The target is the copper chaperone CopZ, with this sequence: MSDKLTLNIGGMTCNHCKMKVEKALKTLDGVQDVQINLEAGQADVSYDGSKISESDLKAVVGDAGYEVK
The starting design is an antibody Fv, heavy chain then light chain, each numbered sequentially along the chain shown: VH: EVQLVESGGGLVQPGGSLRLSCVASGLTLSTLGTSWVRQAPGKGLEWVSAITGYLGRTYYSDSVKGRFTISRDSSMNTLYLQMDSLRVEDTAVYFCARPKRYEDGGGVYAIDGFAYWGQGTLVTVSS VL: QSVVTQPPSVSAAPGQKVTISCSGGSFPVDFDFLSWYQQLPGTAPKLLIYDNNKRPSGIPDRFSGSKSGTSATLDITGLQTGDEADYYCGTEDGATFPIVFGGGTKLTVL

In silico complex, binder last:
Amino acid sequence: MSDKLTLNIGGMTCNHCKMKVEKALKTLDGVQDVQINLEAGQADVSYDGSKISESDLKAVVGDAGYEVK
Amino acid sequence: EVQLVESGGGLVQPGGSLRLSCVASGLTLSTLGTSWVRQAPGKGLEWVSAITGYLGRTYYSDSVKGRFTISRDSSMNTLYLQMDSLRVEDTAVYFCARPKRYEDGGGVYAIDGFAYWGQGTLVTVSS
Amino acid sequence: QSVVTQPPSVSAAPGQKVTISCSGGSFPVDFDFLSWYQQLPGTAPKLLIYDNNKRPSGIPDRFSGSKSGTSATLDITGLQTGDEADYYCGTEDGATFPIVFGGGTKLTVL
Repeated sequence: MSDKLTLNIGGMTCNHCKMKVEKALKTLDGVQDVQINLEAGQADVSYDGSKISESDLKAVVGDAGYEVK
Repeated sequence: EVQLVESGGGLVQPGGSLRLSCVASGLTLSTLGTSWVRQAPGKGLEWVSAITGYLGRTYYSDSVKGRFTISRDSSMNTLYLQMDSLRVEDTAVYFCARPKRYEDGGGVYAIDGFAYWGQGTLVTVSS
Repeated sequence: QSVVTQPPSVSAAPGQKVTISCSGGSFPVDFDFLSWYQQLPGTAPKLLIYDNNKRPSGIPDRFSGSKSGTSATLDITGLQTGDEADYYCGTEDGATFPIVFGGGTKLTVL
């Protein structure tokens, strides 16, 4: 039902960057929760794997302008 | 070096159609969100349309929705704007514009404003 | 008229400071992050400020931006005659569209 992924994100160094990444992920239908750890450069995402994939999550972060490691 | 070069502008009658192209170089198209921005003679900037990089989601201003279609061809590194049902009010210089991303030599972070602009292509809609 | 409002013109003498304002008109336009552009006559716009207050490489620090809520400003200090141009604020490419530019401000250096 709920899948989880931790994304390692380059370039996310400030609260504005965190806001942009969070907004980007939340545009995908199927994202259930987003927890940003700015110090670690990570996003913990809970999502419905029947609606969206891990590659969709990575793509939307890349489209927002941040490097997915 | 990133370059954006627009083409396909010209004179067309109201109700006509035109396809604009924007050829990009120095970048990977599949990672780039790119917009069309227009400027009527003596007027301000107006955002027209955008397509996102990886997901390819498309967006349009209300003024062109239903008449214009943005697309891209990754193999040609080219962005298109198909303009149908043209009106006199569509007369403008059309620019393609995009943010700066890591692959463009932008340092350690992206620049989300339109860092790159072409020189524009003129579309005149007139009887 | 744009939902993002700028004064139509501003002027000041060489060496002085000007402030150009940019304020949000109506929702649902997202004003979290704004850019500023300079456009010299007959040329494409040039990015001056992104993310409200950041300068891309090559933009001198006499150009500065700030934002509070739905109101933003571009400050230009040490005015030069070459600064005479049109200036636009605009919303940024992000998770939300559409992108909206302000109506533009003509700067005259007297």
All structures and binding verdicts here are computed; none is a laboratory measurement.

The first variant carries one edit, heavy-chain Y109R in CDR-H3. Scored against the starting design, its binding is predicted to be better, so it becomes the best design so far. Y109 has no lasting contact with the target, whereas R109 lies against the target's Y66. The long, partly nonpolar arginine side chain probably suits that aromatic surface. The whole pose also shifts: heavy-chain T52 now meets target D63 and the backbone of heavy-chain A110 bonds with that of target G65, while light-chain D32 trades its salt bridge with target K23 for contact with H16. The gain therefore can't be pinned on R109's own contact alone.

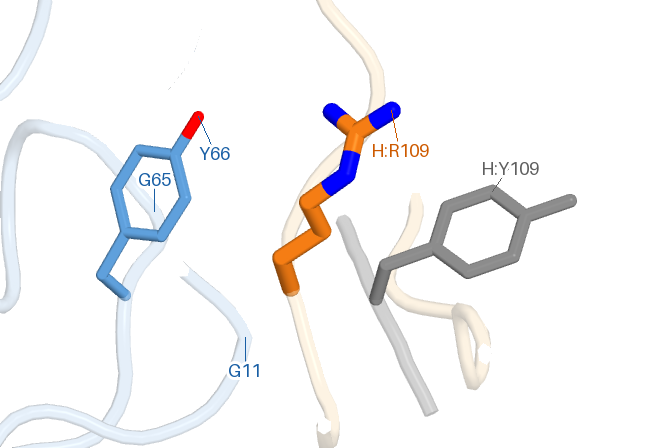
Heavy-chain Y109R near target residues G11, G65 and Y66, with the old side chain in gray, the new one in orange and the target in blue. Here and below, any dashes link polar atoms that lie close in one sampled model; some don't hold up in repeat predictions, and the text doesn't count them.

The next variant pairs heavy-chain L55I in CDR-H2 with light-chain F31D in CDR-L1. Together they appear to impair predicted binding to the target, and the best design so far stays as it is. I55 keeps L55's contacts with target A59 and V60 and its backbone hydrogen bond to D63, and also touches D63. D31 gains a backbone hydrogen bond to target H16, where F31 has no lasting contact, but neighboring light-chain D32 loses its hold on H16. That loss may contribute, though the contacts don't clearly explain the drop or separate the two edits.

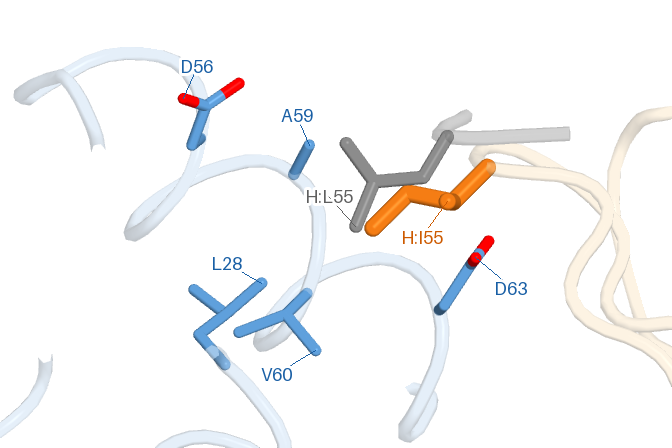
Heavy-chain L55I near target residues L28, D56, A59, V60 and D63.

Heavy-chain G106L, in CDR-H3, is tried alone. Under this edit, predicted affinity for the target goes down, and the best design so far is kept. G106 pairs backbone to backbone with target G11; L106 loses that bond and makes no lasting contact of its own. Light-chain A95 also comes away from target K23. The likely reason is size: leucine's bulk seems hard to fit where glycine lets the two backbones meet.

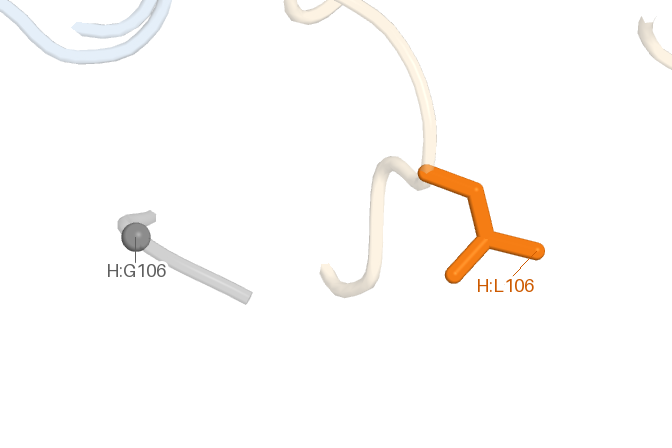
Heavy-chain G106L, with the old binder laid onto the new pose and no target residue close enough to be drawn.

Position 106 changes again in the next variant, which joins heavy-chain G106S to light-chain D32Y in CDR-L1. Scored against the best design so far, its binding is predicted to be better, and both edits are carried forward. S106 keeps the backbone bond with target G11, plausibly because serine is small. Y32 has only slight contact with target H16 and K23, in place of D32's firmer contact with H16. Elsewhere, heavy-chain R109 reaches G11, light-chain F31 reaches M19 and light-chain F33 reaches C14, while light-chain A95 leaves K23 and A24. The gain belongs to the pair, as neither edit is tested alone.

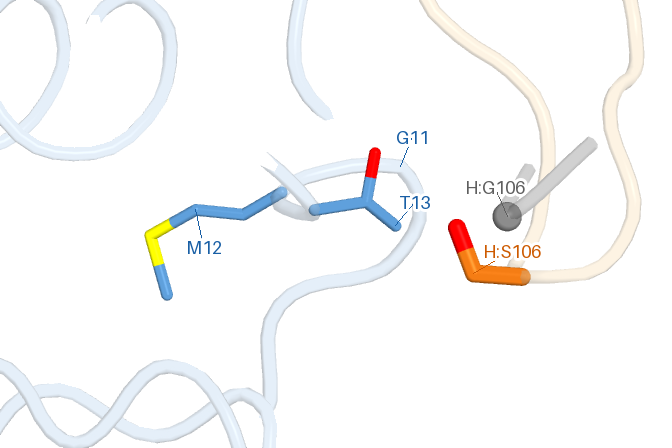
Heavy-chain G106S near target residues G11, M12 and T13.

Two polar heavy-chain positions change next: R57L in CDR-H2 and D112Q in CDR-H3. The pair appears to impair predicted binding severely, so neither is kept. R57 hydrogen-bonds to target T27, and L57 has no lasting contact. D112 hydrogen-bonds to target H16 and forms a salt bridge with K20; Q112 keeps only a hydrogen bond to K20. Neutral glutamine cannot replace the acid's charge, a likely part of the loss, but R57L may matter as much. Light-chain F33 also swaps contact with C14 for contact with K20, and heavy-chain R109 leaves G11.

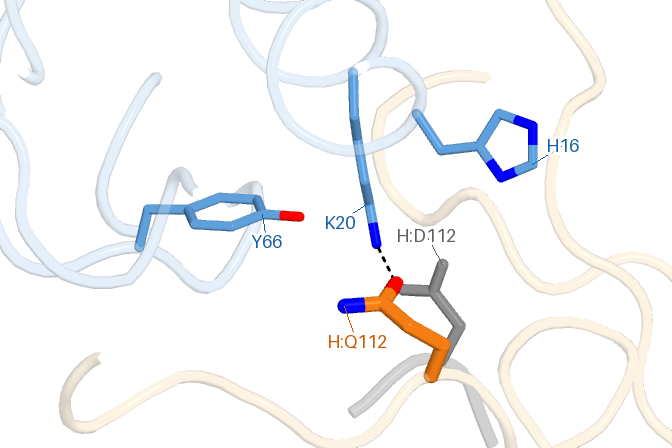
Heavy-chain D112Q near target residues H16, K20 and Y66.

Light-chain Y32G and F33Y, side by side in CDR-L1, come next. Under these edits, predicted affinity goes down, and the best design so far is unchanged. Y32 lightly touches target H16 and K23, and G32 only H16. Y33 holds the same contacts with C14 and H16 as F33. Glycine's missing side chain is a reasonable suspect, but the added hydroxyl at position 33 can't be ruled out.

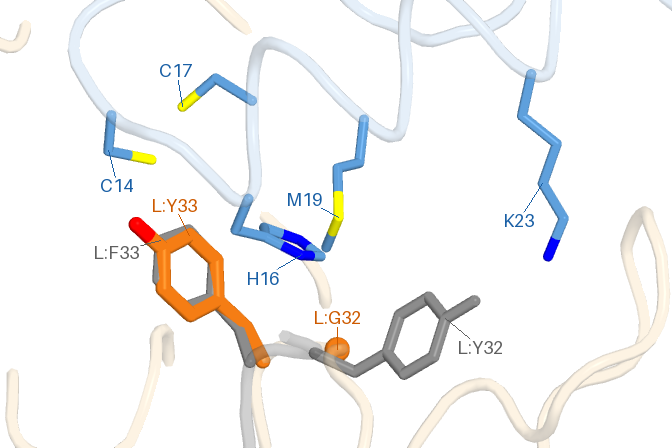
Light-chain Y32G and F33Y near target residues C14, H16, C17, M19 and K23.

Larger aromatic side chains enter CDR-H2 with heavy-chain L55Y and R57W. Scored against the best design so far, this variant is predicted to bind far worse, and it is set aside. Yet the modelled contacts grow. Y55 keeps A59, V60 and the backbone bond to D63, and adds contact with target L28 and hydrogen bonds to D56's side chain and backbone. W57 gives up R57's hydrogen bond to T27 but lies against T27, L28 and V60. The contacts don't explain the result; strain from fitting two bulky rings is possible, but not shown.

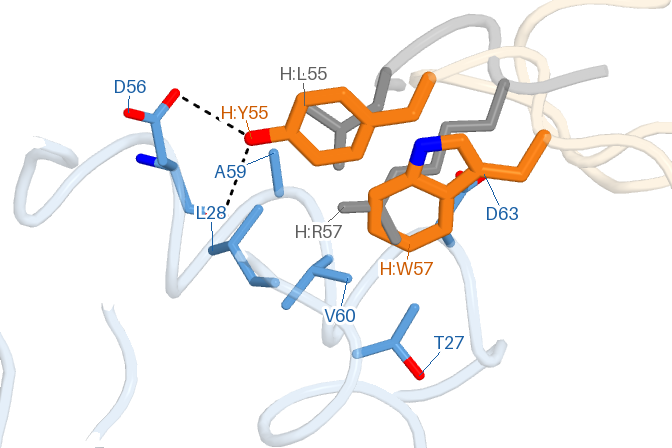
Heavy-chain L55Y and R57W near target residues T27, L28, D56, A59, V60 and D63.

The next variant combines heavy-chain T52K in CDR-H2 with R109E in CDR-H3. The two appear to impair predicted binding by a wide margin, and the best design so far stands. In that design, T52 touches and hydrogen-bonds to target D63, while R109 lies against G11 and Y66. The variant's pose is too uncertain for its new contacts to be read. R109E reverses a charge and shortens the side chain, which may cost the contact with Y66, but T52K is an equally open suspect.

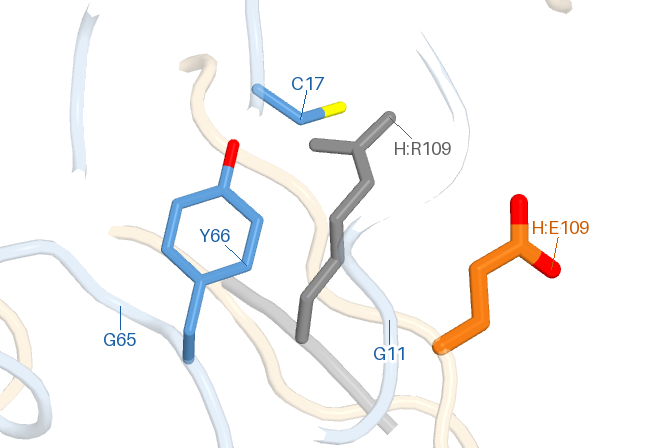
Heavy-chain R109E near target residues G11, C17, G65 and Y66, with the variant laid onto the earlier design's pose.

Heavy-chain R57K and R109H then change two arginines at once. Under these edits, predicted affinity goes down sharply, and neither is adopted. The arginines being replaced supply R57's hydrogen bond to target T27 and R109's contact with G11 and Y66. Again the model cannot place the variant reliably, so what lysine and histidine do instead is unknown. Histidine is shorter than arginine and may not span the same surface, but the edits are not separated.

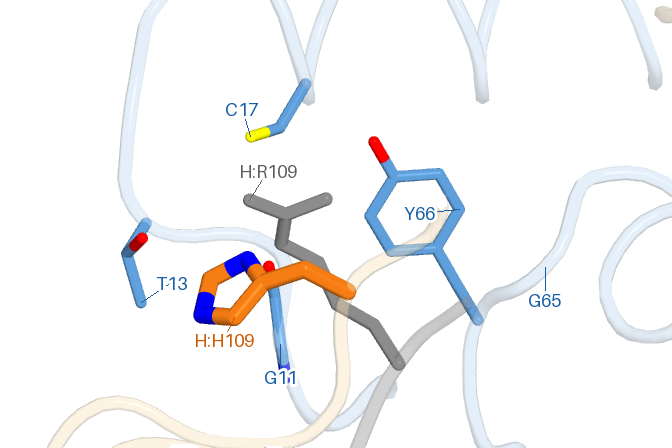
Heavy-chain R109H near target residues G11, T13, C17, G65 and Y66.

Heavy-chain G56H in CDR-H2 is paired with A110T in CDR-H3. Scored against the best design so far, its binding is predicted to be about equivalent, so the earlier design is retained. H56 makes the same slight contact with target D63 as G56. T110 preserves both A110's backbone pairing with G65 and its contact there. The unchanged contacts fit the flat result, though opposing small effects could also cancel.

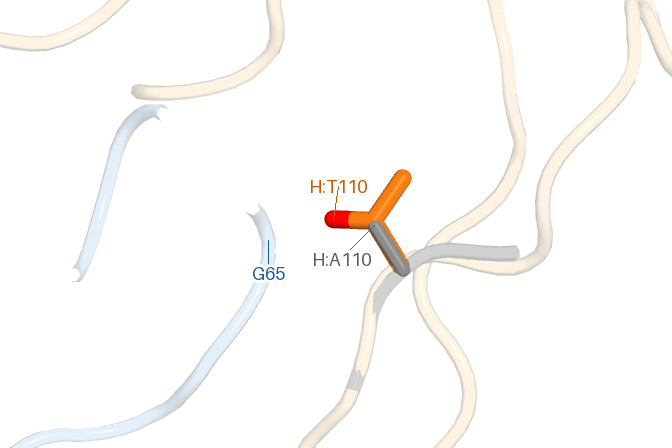
Heavy-chain A110T near target residue G65.

The next variant returns heavy-chain position 106 to glycine, S106G, and adds light-chain T96F in CDR-L3. Together they appear to improve predicted binding to the target, and both are carried forward. G106 holds the same backbone bond with target G11 as S106. The larger contact change is at position 96: T96 only grazes K23, while F96 spreads over A24, T27, V60, D63 and A64. A large nonpolar ring probably suits this largely nonpolar patch. Light-chain A95 also regains contact with K23. F96 looks the likelier source of the gain, but the pair isn't split.

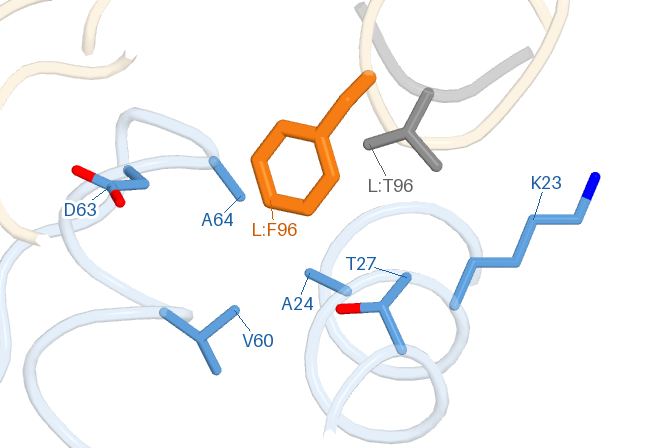
Light-chain T96F near target residues K23, A24, T27, V60, D63 and A64.

Heavy-chain V108S in CDR-H3 now joins light-chain F33Y, seen earlier in other company. Under these edits, predicted affinity holds steady, and the best design so far remains in place. S108 keeps V108's slight contacts with target G10, G11 and E67. Y33 stays against C14 and H16 but loses F33's contact with C17. The side chain of heavy-chain R101 gains a hydrogen bond to the backbone of G65, which may offset that loss.

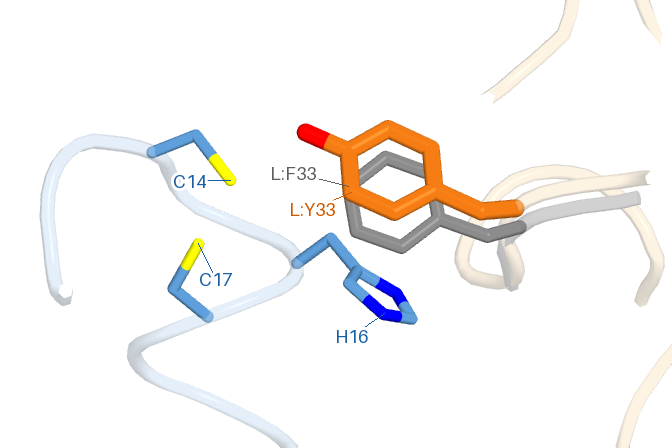
Light-chain F33Y near target residues C14, H16 and C17.

F33Y returns with a different partner, heavy-chain T52S in CDR-H2. Scored against the best design so far, this variant is predicted to bind worse, and it is not kept. S52 retains T52's contact with and hydrogen bond to target D63, while Y33 now rests only on H16, without C14 or C17. Threonine's lost methyl group could matter, as could the weaker hold at position 33; the pair doesn't settle which.

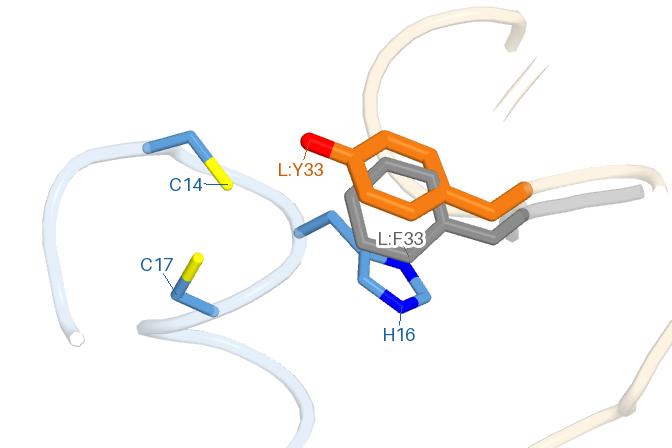
Light-chain F33Y near target residues C14, H16 and C17.

Heavy-chain V108S also returns, this time with light-chain F96I. The pair appears to impair predicted binding, so F96 stays. S108 gains hydrogen bonds to target E67 through both side chain and backbone, and the backbone of light-chain G94 bonds to K23. Against that, I96 touches only A24, losing T27, V60, D63 and A64, and light-chain A95 leaves K23. Isoleucine is nonpolar but smaller than phenylalanine and lacks its ring, so it probably covers too little. V108S is not cleared of blame.

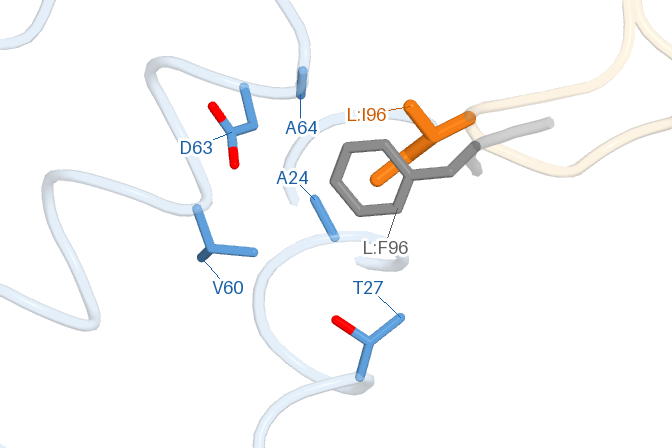
Light-chain F96I near target residues A24, T27, V60, D63 and A64.

Heavy-chain R57K is tried again, now beside V108Y. Under these edits, predicted affinity goes down, and the best design so far is retained. K57 merely brushes target T27, without R57's hydrogen bond. Y108 keeps slight contact with G10 and E67 but not G11, so its extra size brings no firmer hold. Heavy-chain R101 gains a hydrogen bond to the backbone of G65, evidently not enough to compensate. Losing the bond at T27 is a plausible cause, though Y108 may share it.

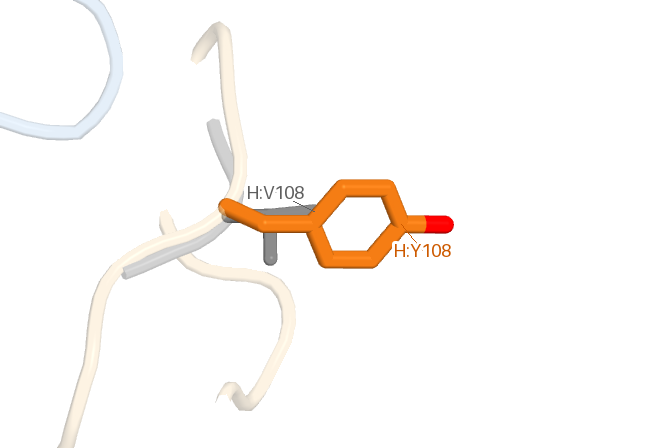
Heavy-chain V108Y, with no target residue close enough to be drawn.

The overall best is the variant that introduces S106G and T96F. It is predicted to bind far better than the starting design, from which it differs by heavy-chain R109 and light-chain Y32 and F96; its sequence, heavy chain then light chain, is: VH: EVQLVESGGGLVQPGGSLRLSCVASGLTLSTLGTSWVRQAPGKGLEWVSAITGYLGRTYYSDSVKGRFTISRDSSMNTLYLQMDSLRVEDTAVYFCARPKRYEDGGGVRAIDGFAYWGQGTLVTVSS VL: QSVVTQPPSVSAAPGQKVTISCSGGSFPVDFYFLSWYQQLPGTAPKLLIYDNNKRPSGIPDRFSGSKSGTSATLDITGLQTGDEADYYCGTEDGAFFPIVFGGGTKLTVL

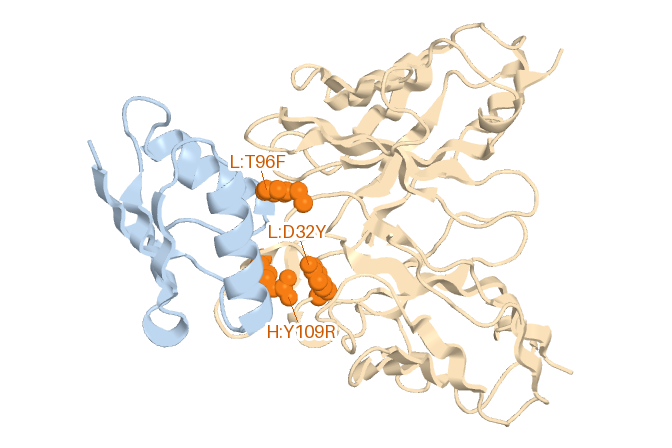
The whole final complex, with CopZ in pale blue, the binder in pale orange and the side chains that differ from the start as orange spheres.

For CopZ, the predictions favor a binder that combines close backbone contacts, well-placed charge and a broad nonpolar contact. In the heavy chain, position 106 should stay small: glycine and serine both keep the bond to target G11, while leucine alone loses it and is predicted to bind worse. Arginine at 109 helps as a single edit, and both variants that replace it fall far behind, though each carries a second change. Keep D112 for its salt bridge with target K20, and R57 for its hydrogen bond to T27. Leucine, tryptophan and lysine at 57 all occur in losing pairs, so the case for arginine is consistent but not isolated.

T52 and L55 are also best left alone, since their replacements appear only in losing pairs. In the light chain, position 96 favors a large aromatic side chain over target A24, V60 and A64; isoleucine covers less. Tyrosine at 32 is supported, less firmly, by one winning pair. Phenylalanine is the safer choice at 33, although tyrosine is tolerated in one pairing. Avoid bulk at 106, loss of charge at 112, and judging an edit by its number of contacts: L55Y with R57W gains several and is still predicted to bind far worse.